Substitutions in a minibinder directed at a GIY-YIG nuclease family protein

The target is a GIY-YIG nuclease family protein from Cyanophyceae, possibly a single domain of it. The site consists of a helix and nearby loops, including one rich in phenylalanine. All structures and binding outcomes described here are computed predictions, with no experimental measurements behind them.

Target sequence: MDSPFLKRWKADVYRYQQRILTEQTVQQPSLLEDLTPDSMIDSGLVKSGLANKGWEAIADQISPFDLKLHNFFFFQWPADRHPDSACLYFVMDTTASLLLYVGETCRANQRWKGVHDCKQYVLNYQSLHFQHNIPTAINTGFWWDAPTENRPRQQLESLLIRKWRSPFNKENWQFWHTPFVQT

Starting 92-residue binder: GEEEKKKALEIAKMGFKGLDELLKEGASAKDIKILATLTIIEIGSNTEDKEFIEKLKKLHNKVWDTPDDADKKELIKDFKKDLNALLKEKFS

Backbone model:
């Protein structure tokens, strides 16, 4: 992949994610109006809305780019955290302000296992930038208020993957034609 | 400069610690190659010295070309030796 294509791909992901960030800060004052009882009176939608509303509201409060950053060992467990602490983690290129991958875990000793494919994608991404002399800074942010139960934590992860369209999550490959996953 | 040296040594120290932890956890040689390669790239991203960057690219390629079933302890030992040699050459 050549340098102009890489730059366009990054710009497209950046534009989407900056729109999400801006819309979150500008349009959230009336989140409850979008979920008012009148618009959610249908019994099935109300039940689904209440369950999703709780985690969707939490997802909207998480700011991956504001999390404490841990440098290039993107699954490096912080020394002051118990190995069985539940978290969401966010792999970012902080030089380009891109969220590349969203993951979850509750076990530090499995820090590379849950991101096996992501490790290769990050390497491919980094190697291409390195060859073209384009700076990067791969960092991991951790969000420690994640549910300890697997299903709620994975549901929250899924909401964040869909919201941010992180390109190294396979759920989002249809949006970006992410080149680092096929080569 | 002195700040460039401090940063490169800090990155190398963190990379070496991470490689030792991967070995203890039974990680594959492929995972060890990935972390070693990322360590090289991070050091290269914190310098504008073109000659040093080219040497880092050569080390990057050597690590990447190592077989995925290589002896993990020897891979880490050789990587630490090679990277420390480049850092000593650059900052001595």
């Amino acid at each position: 992949m050549d340098s102009p294509f890489l730059k366009r791909w990054k710009a497209d992901v950046y534009r989407y994610q900056q729109r999400i960030l801006t819309e979150q800060t500008v349009q959230q004052p009336s989140l409850l109006e979008d979920l008012t009882p009148d618009s959610m009176i249908d019994s099935g939608l109300v039940k689904s809305g209440l369950a999703n509303k709780g985690w969707e509201a939490i997802a909207d409060q998480i700011s991956p780019f504001d999390l404490k950053l841990h440098n290039f060992f993107f699954f490096q467990w912080p020394a002051d955290r118990h190995p069985d602490s539940a978290c969401l983690y966010f792999v970012m290129d902080t030089t380009a302000s891109l969220l590349l991958y969203v993951g979850e875990t509750c076990r530090a000793n499995q820090r590379w296992k849950g991101v096996h494919d992501c490790k290769q994608y990050v390497l491919n991404y980094q190697s291409l930038h390195f060859q073209h002399n384009i700076p990067t800074a791969i960092n991991t942010g951790f969000w420690w208020d994640a549910p300890t139960e697997n299903r709620p934590r994975q549901q929250l992860e899924s909401l964040l993957i869909r919201k941010w369209r992180s390109p190294f999550n396979k759920e989002n490959w249809q949006f970006w034609h992410t080149p680092f996953v096929q080569t | 400069g002195e700040e460039e040296k401090k940063k490169a040594l800090e990155i190398a120290k963190m990379g070496f610690k991470g490689l030792d932890e991967l070995l203890k956890e039974g990680a594959s040689a492929k995972d060890i190659k990935i972390l070693a390669t990322l360590t090289i790239i991070e050091i290269g991203s914190n310098t504008e010295d073109k000659e040093f960057i080219e040497k880092l690219k050569k080390l990057h390629n050597k690590v990447w070309d190592t077989p995925d079933d290589a002896d993990k302890k020897e891979l880490i030992k050789d990587f630490k030796k090679d990277l420390n040699a480049l850092l000593k050459e650059k900052f001595s």

Initially, binder helices 2 and 3 lie against target Leu123 and Phe130, and binder Asp31 forms a salt bridge with target Lys119. Every substitution is made in the binder, and each variant is compared with the parent sequence, the best design at that point.

The effect of p.Gly44Ser, in helix 2, is to reduce predicted target engagement. Glycine only grazes target Phe130, whereas serine rests against it, but binder Thr37 loses contact with target Leu123. The added side chain may shift how the helix sits.

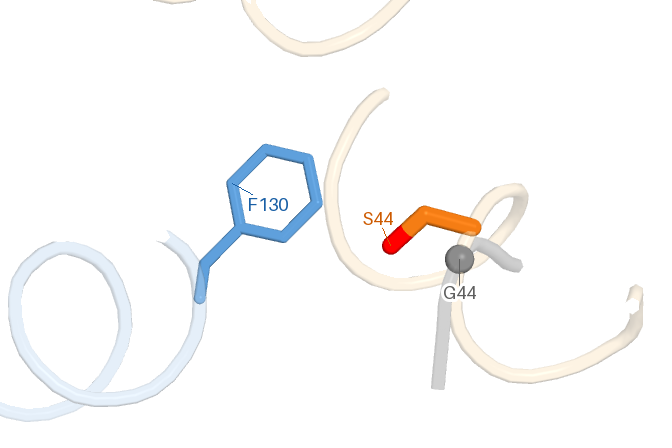
The p.Gly44Ser site with target Phe130, showing the old residue in gray, the new in orange and the target in blue. In every panel, a dashed line is a polar contact in that particular model; the text goes by what most predictions agree on, which may be fewer bonds.

Introducing p.Glu25Met and p.Glu42Leu lowers predicted affinity. Met25 in helix 1 newly reaches target Lys113, and Leu42 in helix 2 trades a marginal contact with target Asn71 for packing against Phe73 and Phe74. Binder Ile34 leaves target Lys119, however, and the cost cannot be assigned to either substitution.

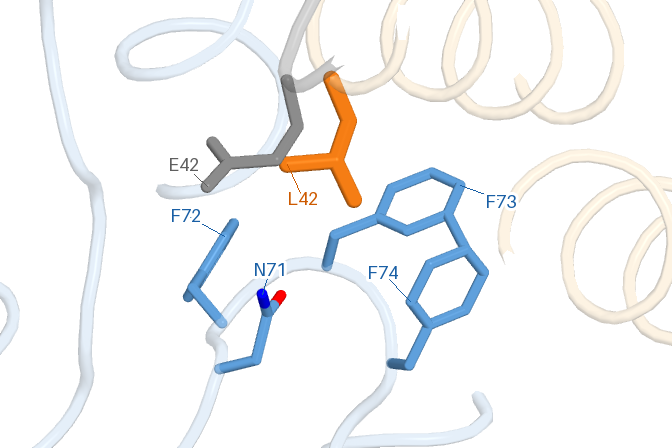
The p.Glu42Leu site with target Asn71, Phe72, Phe73 and Phe74.

With p.Lys57Tyr, in helix 3, predicted binding deteriorates sharply. Lysine lies against target Phe130, whereas the tyrosine variant cannot be placed reliably on the target. A rigid ring may fit poorly where a flexible chain is accommodated.

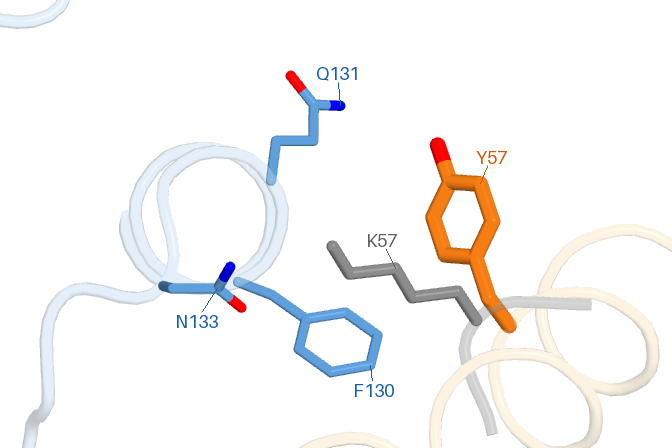
The p.Lys57Tyr site with target Phe130, Gln131 and Asn133.

The pair p.Ile11Met and p.Leu56Ile is unfavorable for predicted binding. In helix 1, Met11 packs against target Phe74 where isoleucine brushed Phe73, and in helix 3, Ile56 firms up a faint contact with target Phe130. These contacts do not explain the decline.

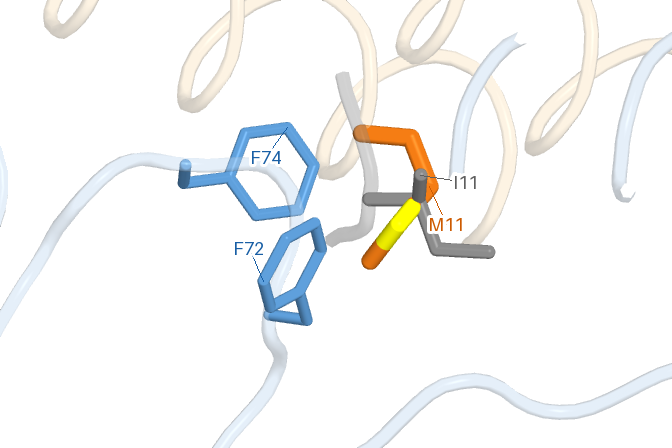
The p.Ile11Met site with target Phe72 and Phe74.

For p.Ile41Leu, in helix 2, modelled target engagement is reduced. Leucine retains target Gln126 and Phe130 and adds Ser127, while binder Ile53 replaces binder His60 against Phe130. The altered branching appears to disturb the packing around this ring.

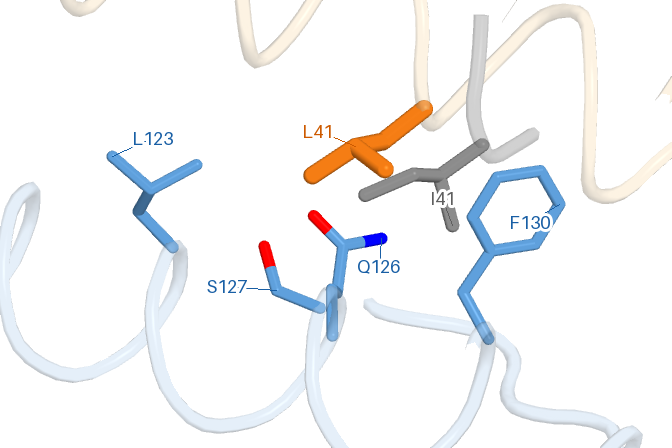
The p.Ile41Leu site with target Leu123, Gln126, Ser127 and Phe130.

Introducing p.Ile53Phe and p.His60Leu into helix 3 lowers expected affinity. Phe53 meets target Phe130 more fully than isoleucine does. Leu60 also contacts that ring but cannot reproduce the histidine's hydrogen bond to target Ser127, a plausible source of the loss.

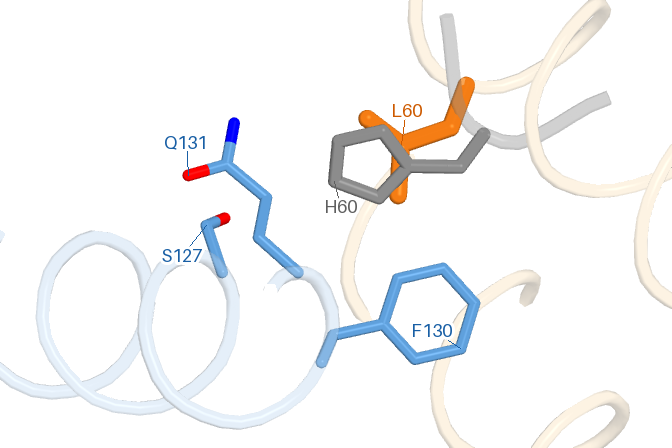
The p.His60Leu site with target Ser127, Phe130 and Gln131.

With p.Lys7Tyr and p.Leu35Phe, predicted binding holds steady. Position 7 in helix 1 goes from no stable contact to skimming target Asn71, while position 35 in helix 2 keeps target Phe73 and loses Trp112. The starting design remains the parent sequence.

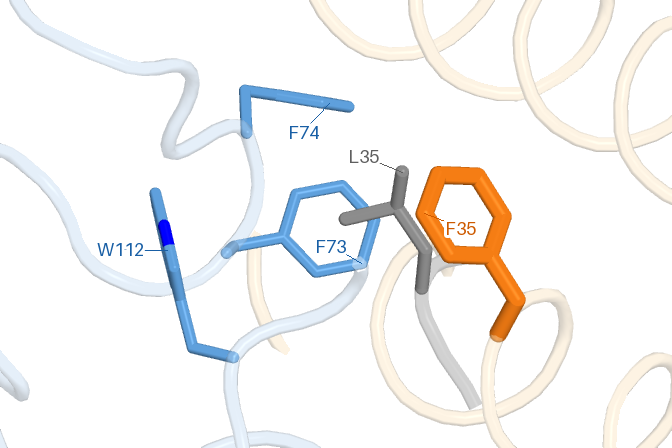
The p.Leu35Phe site with target Phe73, Phe74 and Trp112.

The helix 2 substitution p.Leu38Met is favorable for predicted binding. Leucine contacts target Leu123 and Gln126; methionine keeps Leu123, gives up Gln126 and reaches Phe72, Phe73, Phe75 and Val122. Its longer, unbranched chain probably suits the hydrophobic space between the target's helix and aromatic loop. Binder Leu35 also gains target Phe74, and Met38 is carried forward.

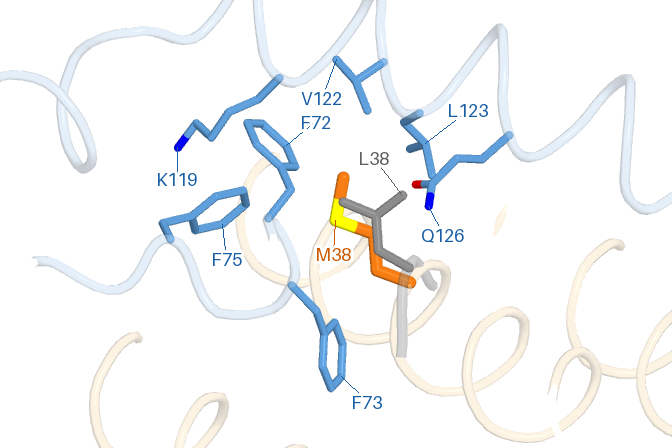
The p.Leu38Met site with target Phe72, Phe73, Phe75, Val122, Leu123 and Gln126.

The joint effect of p.Ser45Lys and p.Asn46His, in helix 2, is improved predicted engagement. Neither original residue has a stable target contact. Lys45 hydrogen-bonds to target Gln126 and the Thr136 backbone, and binder Ile34 regains target Lys119. His46 remains unengaged, so lysine's reach is the likelier explanation, although it is not tested alone. Both enter the parent sequence.

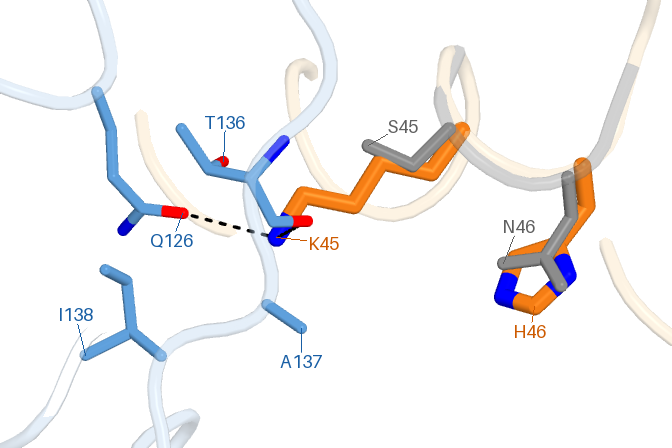
The p.Ser45Lys and p.Asn46His sites with target Gln126, Thr136, Ala137 and Ile138.

Introducing p.Gly18Asn and p.Lys57Gln lowers predicted affinity. Asn18 in helix 1 adds packing with target Phe74 and a hydrogen bond to Gln76. In the current parent sequence, Lys57 lies along target Phe130 and Gln131 and bonds to Asn133 and the Gln131 backbone. Glutamine moves the backbone bond to Phe130 and loses Gln131, while binder Lys45 releases target Gln126. These losses may outweigh the gains.

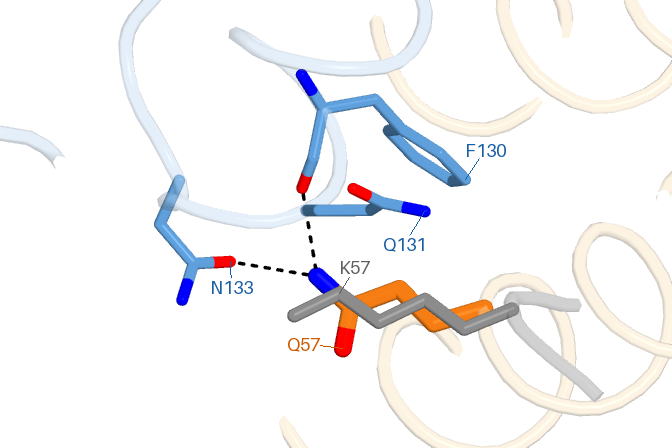
The p.Lys57Gln site with target Phe130, Gln131 and Asn133.

With p.Leu35Ile and p.Leu56Ile, computed binding deteriorates markedly. Position 35 moves from target Phe74 to Phe75, and Ile56 again closes on target Phe130. Binder Asp31 and Ile34 both lose target Lys119, and binder Lys45 loses target Gln126, suggesting that helix 2 is displaced.

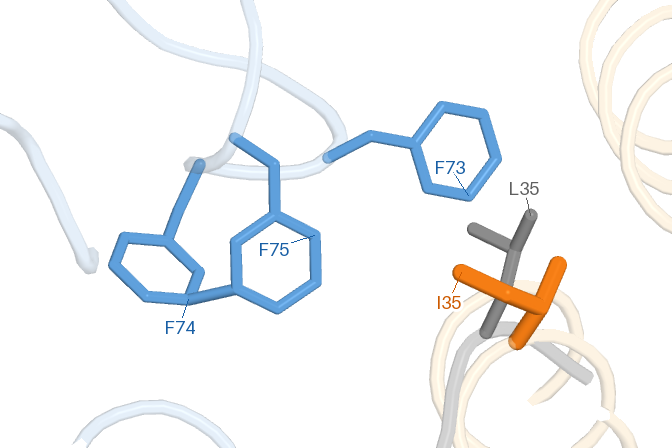
The p.Leu35Ile site with target Phe73, Phe74 and Phe75.

The helix 2 pair p.Asp31Glu and p.Leu35Gln is neutral for predicted binding. Glu31 preserves the salt bridge to target Lys119, exchanges a hydrogen bond with His116 for one to the Gly114 backbone, and lies against Gly114 and Val115. Gln35 retains target Phe74 despite its polarity, while binder Ile34 trades target Gln120 for Phe75. Neither substitution is kept.

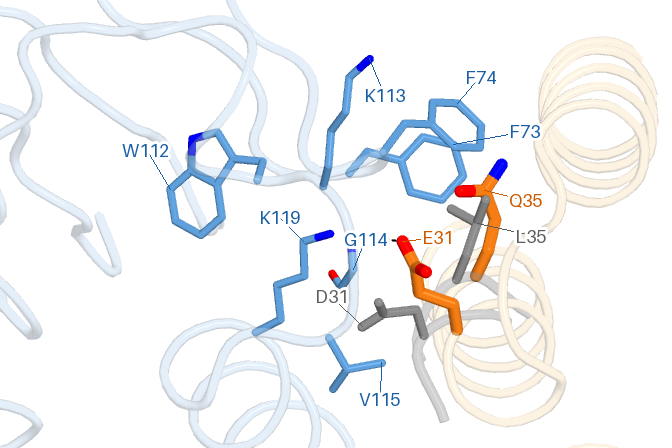
The p.Asp31Glu and p.Leu35Gln sites with target Phe74, Gly114, Val115 and Lys119.

For p.Leu35Phe with p.Lys57Ile, predicted engagement is greatly reduced. Phe35 keeps target Phe74 and adds Trp112, but Ile57 holds only target Phe130, having no polar tip for Gln131 or Asn133. Binder Lys45 and Asn61 also lose their bonds to target Gln126 and Gln131, respectively, so erosion of this polar network may contribute.

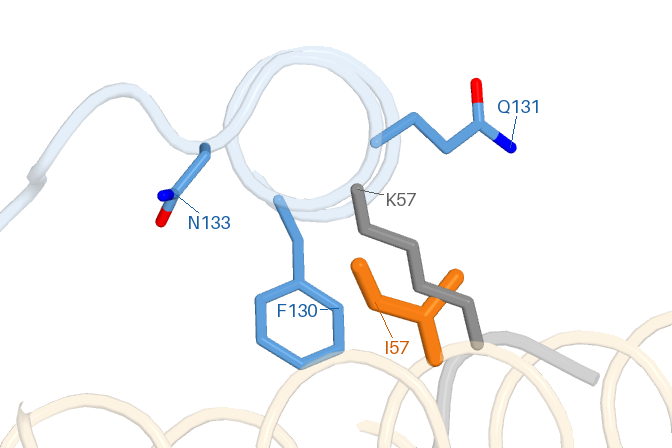
The p.Lys57Ile site with target Phe130, Gln131 and Asn133.

Introducing p.Ile41Phe and p.Leu56Asn lowers predicted affinity steeply. In the parent sequence, Ile41 sits against target Gln126 and Phe130, and Leu56 scarcely reaches Phe130. The variant yields no dependable arrangement of the complex, so crowding at 41 and lost hydrophobic support at 56 are only conjectures.

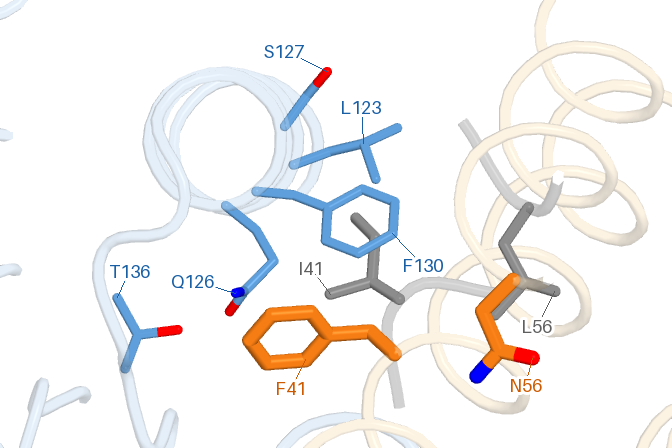
The p.Ile41Phe and p.Leu56Asn sites with target Leu123, Gln126, Ser127, Phe130 and Thr136.

With p.Lys57Asn and p.Trp64Tyr, both in helix 3, modelled binding holds steady. Asn57 retains only target Phe130, and binder Lys45 loses target Gln126. Tyr64 keeps the tryptophan's packing against target Leu123 and Ser127 and turns the Asn124 contact into a hydrogen bond, which may compensate. The parent sequence is unchanged.

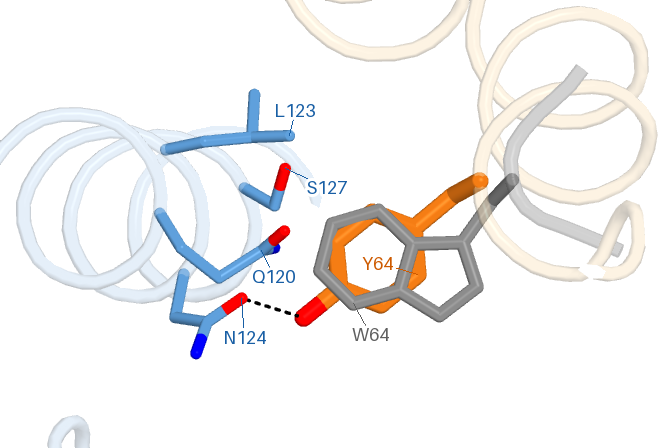
The p.Trp64Tyr site with target Gln120, Leu123, Asn124 and Ser127.

Combining p.Leu35Phe and p.Glu42Ile is strongly unfavorable for predicted binding. Phe35 stays on target Phe74, while Ile42 replaces the glutamate's hydrogen bond to target Asn71 with packing against Phe73. Binder Lys30 and Ile34 lose target Gln120, and binder Lys45 loses target Gln126. Together with the earlier Leu42 variant, this suggests a polar preference at 42, though neither change is isolated.

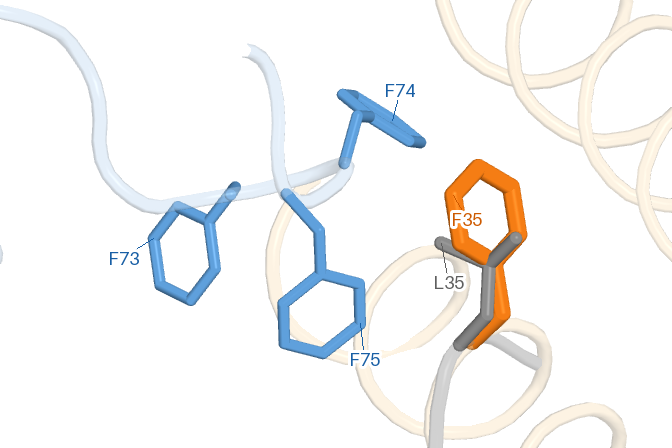
The p.Leu35Phe site with target Phe73, Phe74 and Phe75.

The effect of p.Thr37Gln with p.Gly44Ser, both in helix 2, is improved predicted engagement. Gln37 contacts target Leu123 as threonine does, and Ser44 firms up the contact with target Phe130. Serine alone fared worse and cost position 37 its contact, so the longer glutamine may let both coexist, although the parent sequence has also changed since then. Both are carried forward.

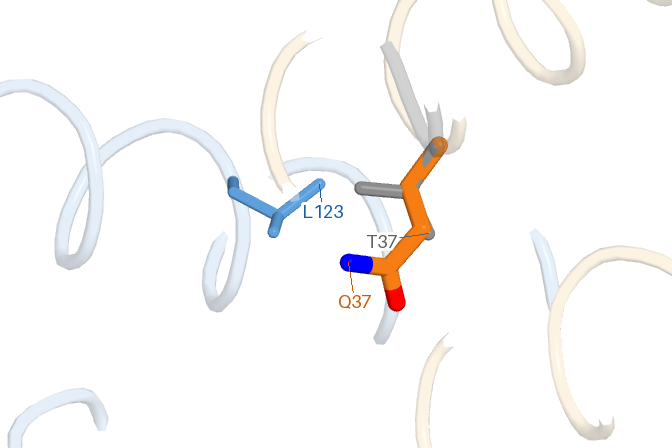
The p.Thr37Gln site with target Leu123.

Introducing p.Asp31Glu and p.Leu35Phe leaves predicted affinity about the same. The larger side chains preserve the salt bridge to target Lys119 and the packing against Phe74, respectively. Binder Lys30 loses target Gln120, and binder Trp64 loses target Leu123. The pair is not adopted.

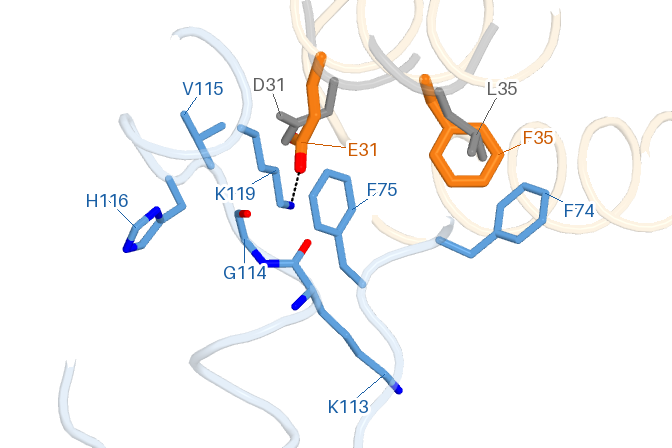
The p.Asp31Glu and p.Leu35Phe sites with target Phe74, Phe75, His116 and Lys119.

The best design overall carries p.Thr37Gln, p.Leu38Met, p.Gly44Ser, p.Ser45Lys and p.Asn46His. Its predicted binding is far better than that of the starting design, and its interface is modelled with confidence.

Final binder sequence: GEEEKKKALEIAKMGFKGLDELLKEGASAKDIKILAQMTIIEISKHTEDKEFIEKLKKLHNKVWDTPDDADKKELIKDFKKDLNALLKEKFS

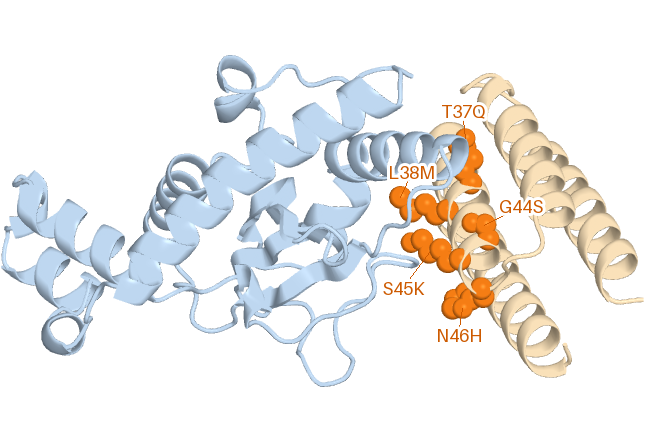
The final complex, with the target in pale blue, the binder in pale orange and the substituted side chains as orange spheres.

The predictions favor a binder whose helix 2 spans the target's helix and aromatic loop. At its center, flexible, hydrophobic Met38 meets target Phe72, Phe73, Val122 and Leu123, flanked by binder Ile34 and Ile41, with Gln37 and Ser44 favored as a pair. Polar groups surround this core: an acid at binder position 31 for target Lys119, glutamate at 42 for target Asn71, and a long hydrogen-bond donor at 45 for target Gln126 and Thr136. On binder helix 3, they favor Lys57 beside target Phe130, Gln131 and Asn133, His60 for target Ser127, and an aromatic residue at 64 over target Leu123.

Binder position 35 accepts phenylalanine or glutamine in some combinations, without predicted gain, and Asn57 is tolerated alongside Tyr64. The predictions argue directly against Leu41, Tyr57 and Ser44 alone in the starting design. On the weaker evidence of paired substitutions, they also disfavor Phe41, isoleucine at 35, 56 or 57, and aliphatic replacements at 42 or 60. Added packing generally brings no predicted benefit when it displaces the surrounding hydrogen bonds.